Biochemist: Which surface does this minibinder cover on its target, a DUF7455 domain-containing protein from Actinomycetes?

Target: MTTLTEETTRSTFTAADRCDACGAQAYVRVDMEAGQLMFCAHHARKFSSKISEVALSVIDETEMVAR

Starting binder: MKKKKKFSREEIPKKAAKYFKIFKKKGGGDRAAEELAKEIFYEMLGSSGVSPEEAEELLEEKLEELAKADDEEAATRILRRILRKLL

Modelled complex:
């Protein structure tokens, strides 16, 4: 996305944001004290328990892939 | 969906080294953070046909060596050694 529109708050993730486990489009970002990870919807669900244990905050936009 | 963009066997050690270095900065790693880094590594390896159980044993052996790695290159070499044993 090169230019934001009035509805540009739809996503914090760009095409460059990739799942750390498989390289697919990321829709979840996990912030930790030591750094951050990004996940696609699939791996975010797969790792959800461990993410809960380590995350200081989570941005979850997986609603965008529900279709 | 067919496999499309999987990490290559050459890329996996480099990418994984970054995550283990991040967790190392906490003074040897938070247990939960360390477990998550392992899970990510196992997912990368799974797409390359490597057994997670074998990976776990070899990775556990090398965790201290990984914690002592000075930079991403050193960590990459350690992880590449692990991957070579698994193939």

Structural biologist: It spans the target's D20 to G23 loop, a strand patch around M32 and L37, and a helical face from H43 to V54. All structures and binding effects here are computed, not measured.

Biochemist: I only have budget for improvements. Does K5Y/A33S/E43Q qualify?

Structural biologist: It doesn't; predicted binding goes down. In binder helix 2, E43 hydrogen-bonds to target H43 and forms a salt bridge with target K46. Glutamine lacks that charge, which may matter, but the candidate cannot be placed reliably and no edit is isolated.

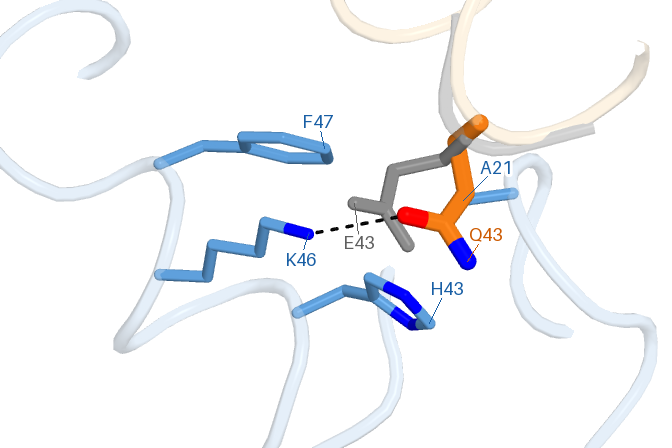
E43Q near target A21, H43, K46 and F47, with the old side chain gray, the new one orange and target residues blue. Throughout, dashed lines are the polar contacts of just the one model drawn; a bond that most other predictions lack is treated as absent in the text.

Biochemist: Would L36Y/E43Q make the binder better?

Structural biologist: Probably not; it looks far worse, with no dependable pose. Besides neutralizing E43, it replaces L36, which rests against target F47 and K50. Tyrosine may be too bulky there.

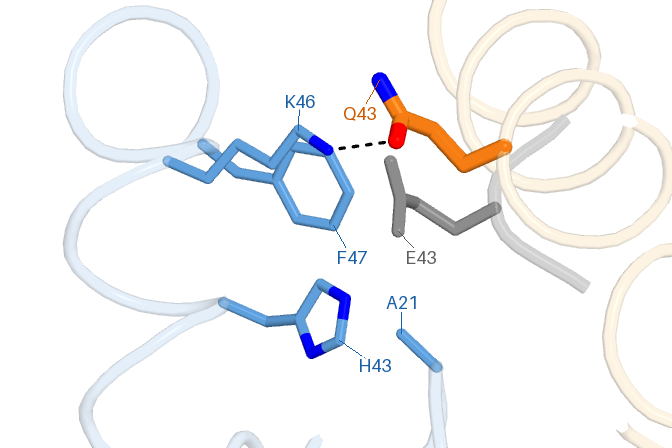
E43Q beside target A21, H43, K46 and F47.

Biochemist: Can F7L/E35D/L36I be regarded as beneficial?

Structural biologist: No, it is predicted to be inconsequential, so the start remains the running best. D35 still meets target K50, and I36 target F47 and K50. Position 7 lets go of the target loop, perhaps offset by gains such as a salt bridge from E39 to target K46.

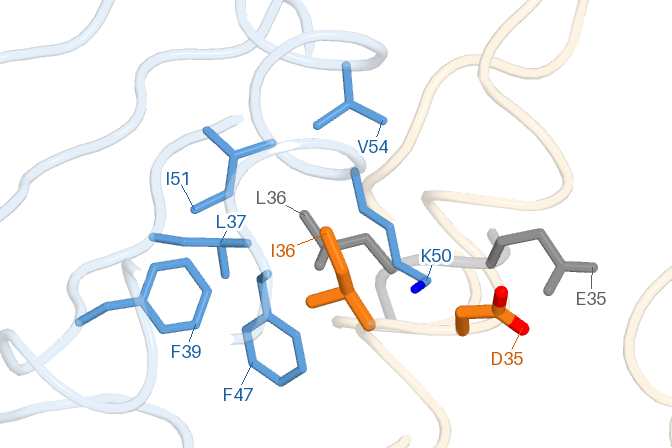
L36I and E35D near target F47 and K50.

Biochemist: Can I22R/E39L/E43S/M44E out-bind the running best?

Structural biologist: No, it falls far short in the prediction and has no reliable pose. Helix 2 loses two glutamates facing target K46 and K50, while M44E puts an acid near target D20. Either could spoil the charge match.

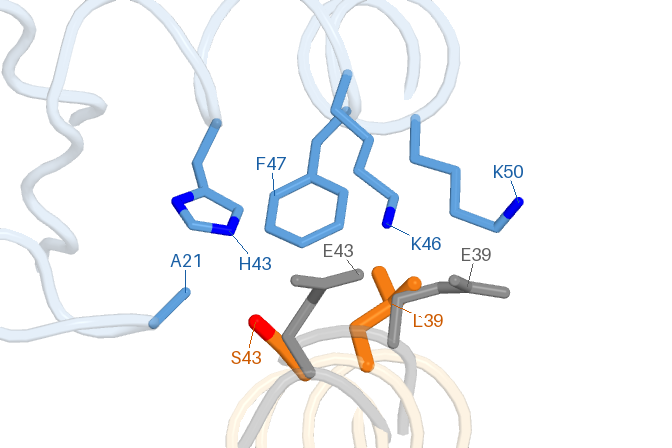
E43S and E39L laid onto the earlier pose, near target H43, K46, F47 and K50.

Biochemist: If we introduce K5Y/Y19N/G27K/A32V, should we expect improvement?

Structural biologist: Yes, improvement is expected, and this becomes the running best. In helix 2, A32 touches only target E53, whereas the larger valine also reaches target K50 and V54. Y5 settles against target G23, and K27 makes no lasting contact. The added packing may outweigh losing Y19's hydrogen bond to target D20.

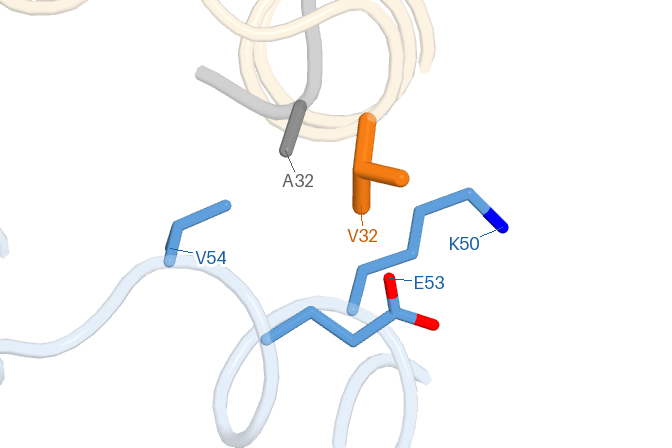
A32V with target K50, E53 and V54.

Biochemist: Any binding benefit from K18R/I40M/S48R?

Structural biologist: Yes, a predicted benefit, and the edits carry forward. In helix 1, R18 hydrogen-bonds to the backbone of target Q36, where lysine has no steady partner. Flexible M40 keeps target F39 and F47 and trades target A21 for D20 and L37. Either could help, while R48 stays off the interface.

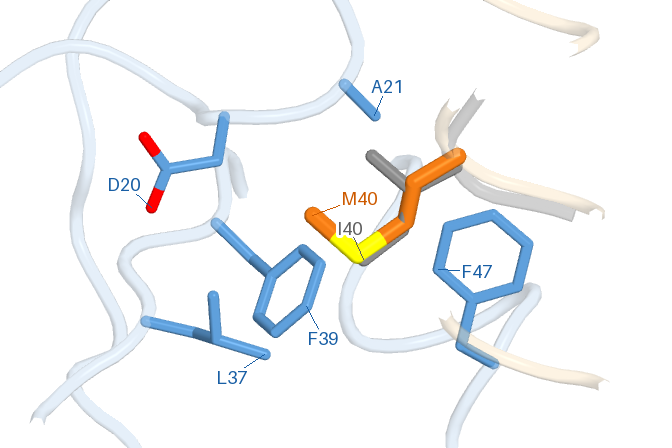
I40M among target D20, A21, L37, F39 and F47.

Biochemist: Does Y5F/I22Q/E43L earn a place in my budget?

Structural biologist: It doesn't; predicted binding drops sharply, and the pose is uncertain. Leucine cannot make E43's polar bonds, and glutamine probably suits the patch at target M32, A34 and G35 less well than nonpolar I22.

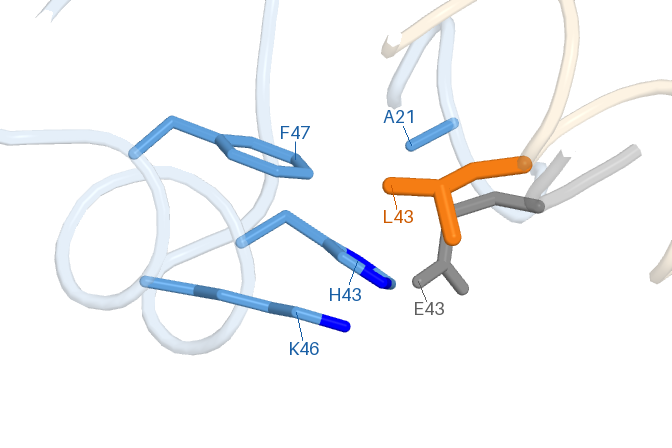
E43L near target A21, H43, K46 and F47.

Biochemist: Would F7H/F23Y/M40R/E43S make a better binder?

Structural biologist: Probably not; it looks much worse, with no trustworthy placement. The packing residues at 7, 23 and 40 all become more polar. Burying arginine against target L37, F39 and F47 is one plausible cost.

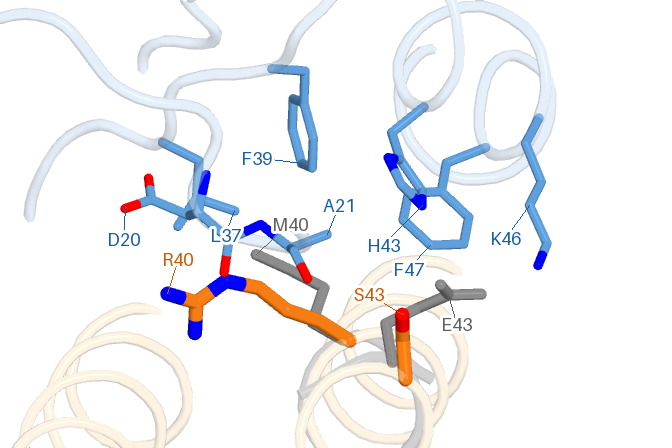
M40R and E43S laid onto the earlier pose, near target L37, F39, H43 and F47.

Biochemist: Is R9P/F23L/E43A/K62R beneficial for engaging the target?

Structural biologist: Yes, it is predicted to be, and it becomes the running best. L23 retains phenylalanine's contacts with target M32, L37 and V54, while P9 and R62 have none. A43 gives up the bonds to target H43 and K46, but M40 and M44 gain packing on target A21, and N19 hydrogen-bonds to target D20's backbone. Alanine may allow a closer fit; E43's salt bridge is dispensable here.

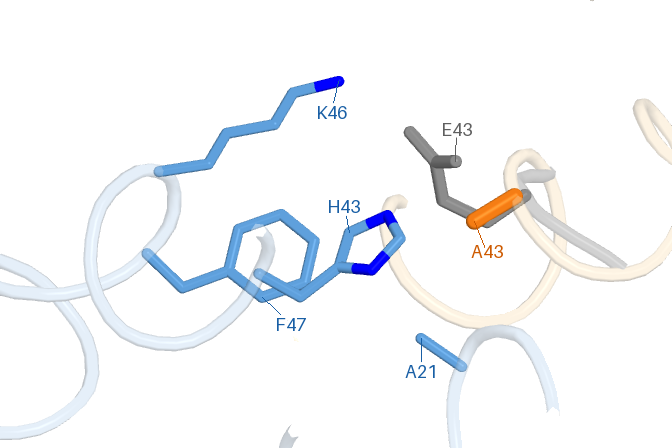
E43A beside target A21, H43, K46 and F47.

Biochemist: Can M1G/K3L/L83V out-bind the running best?

Structural biologist: Yes, in the prediction it can, so the edits stay. These positions, in the opening loop and helix 4, have no stable target contact before or after, so contacts don't explain the gain.

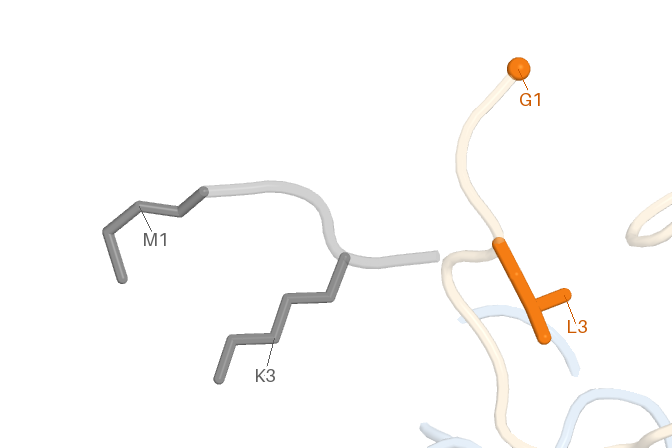
K3L and M1G, with the old binder laid onto the new pose and no target residue close enough to draw.

Biochemist: With A33L/A43M, should we expect the binder to improve?

Structural biologist: No, expect a large decline. L33 gains packing on target V54, and M43 adds target K46 and F47. However, N19 loses target D20 and L37, and F7 loses target G23. Extra bulk on helix 2 may lever those other contacts apart.

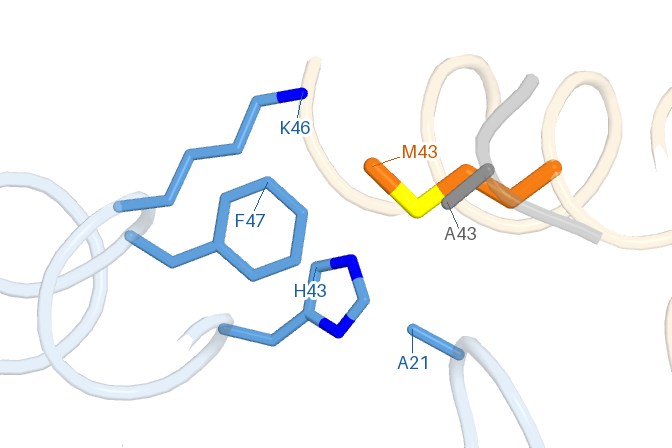
A43M with target A21, H43, K46 and F47.

Biochemist: Any benefit from F7G/R18L/K25P/E39L?

Structural biologist: None; it is a serious predicted liability, with no clear pose. Glycine removes the ring lying on the target loop, and L18 cannot reproduce arginine's bonds to target D20 and Q36. Proline may also distort helix 1, while E39L alters a contact with target F47.

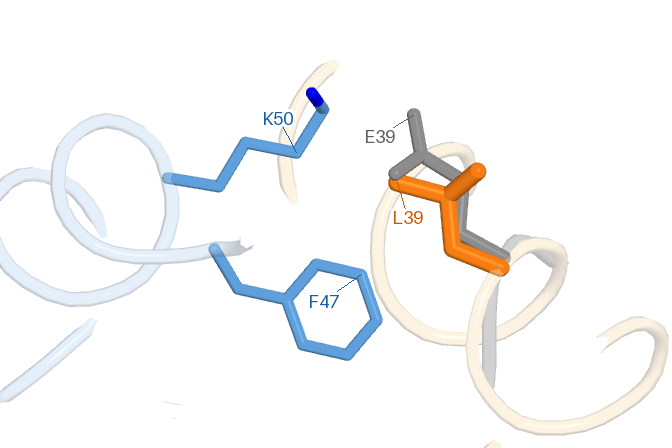
E39L laid onto the earlier pose, beside target F47 and K50.

Biochemist: Does K2P/K21M qualify for my budget?

Structural biologist: It qualifies; predicted binding goes up, and both edits are kept. Loop position 2 stays off the target, and position 21 in helix 1 merely stops grazing target A34. The contacts offer no explanation.

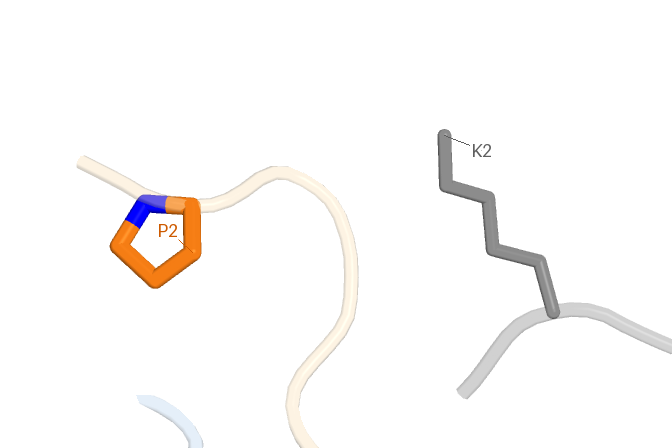
K2P, with the old binder laid onto the new pose and no target residue near enough to show.

Biochemist: Would N19H/I22V/E35Y improve the binder?

Structural biologist: Probably not; it looks worse. H19 still hydrogen-bonds to target D20, and Y35 still meets target K50. But the shorter V22 misses target L37, and M40 loses target F47, suggesting thinner hydrophobic packing.

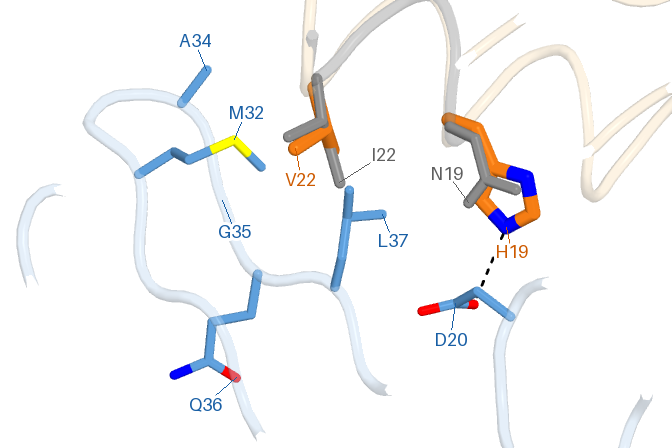
I22V and N19H near target D20, M32, A34, G35 and L37.

Biochemist: Can F7L/L23R/K25R be considered beneficial?

Structural biologist: No, it is predicted to be detrimental. L7 keeps target C22 and G23, but R23 abandons target M32 and L37, and R25 leaves target A34. A charge at 23 probably fits that nonpolar patch poorly.

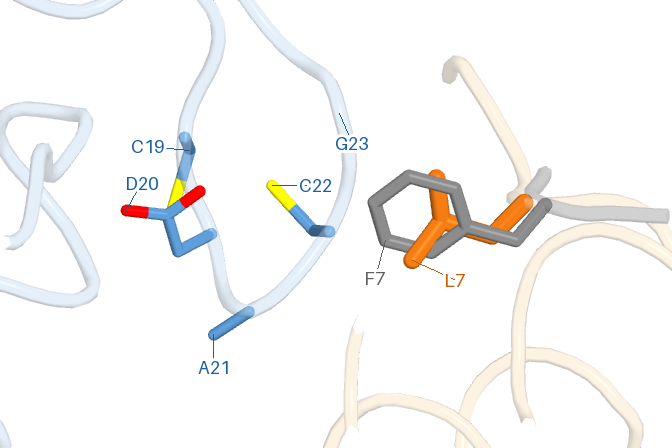
F7L beside target C19, D20, A21, C22 and G23.

Biochemist: Can L23R/K26R/V32A out-bind the running best?

Structural biologist: No, its predicted binding falls far short. R23 again leaves the patch, R26 loses target M32 and V54, and A32 loses target K50. These combined losses may explain the steeper drop.

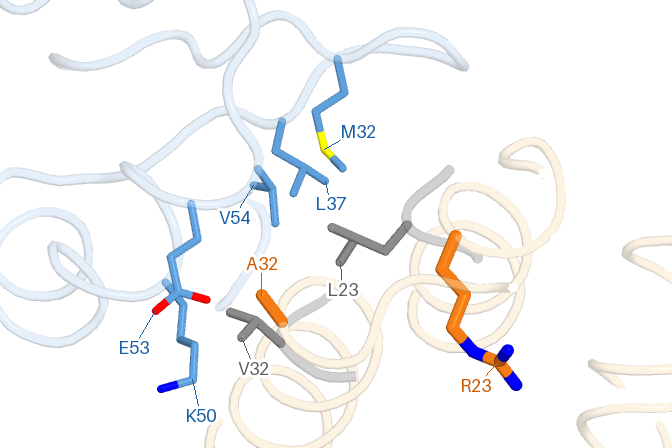
V32A and L23R with target M32, L37, K50, E53 and V54.

Biochemist: Which candidate is best overall?

Structural biologist: The one completed by K2P/K21M. It has a confidently modelled interface and is predicted to bind far better than the start.

Final binder: GPLKYKFSPEEIPKKAARNFMILKKKKGGDRVAEELAKEMFYAMLGSRGVSPEEAEELLEERLEELAKADDEEAATRILRRIVRKLL

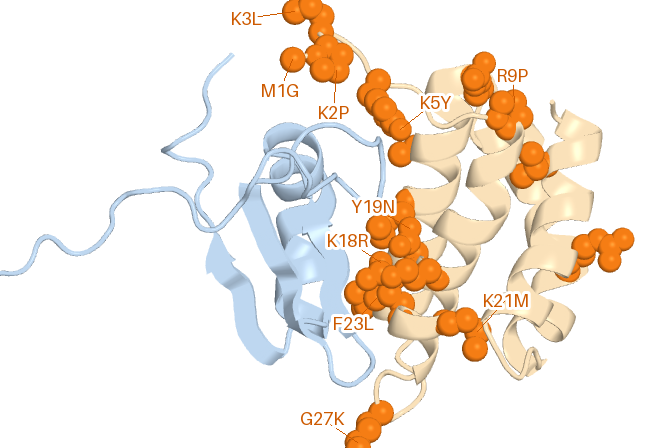
The final complex, with the target pale blue, the binder pale orange and side chains that differ from the start as orange spheres.

Biochemist: What does this target want from a binder?

Structural biologist: The predictions favor a nonpolar center: I22 and L23 on target M32 and L37, M40 spanning target L37, F39 and F47, and V32 and L36 against the target helix. At the target loop, they favor packing from Y5, F7 and M44, with R18 and N19 making polar bonds to target D20.

Alanine is favored at binder position 43; candidates with glutamine, leucine, methionine or even small serine there fare worse. The predictions also argue against polar replacements at 22, arginine at 23 or 40, and added bulk at 33 and 43 together. Because the edits come in groups, each single-position preference remains an inference.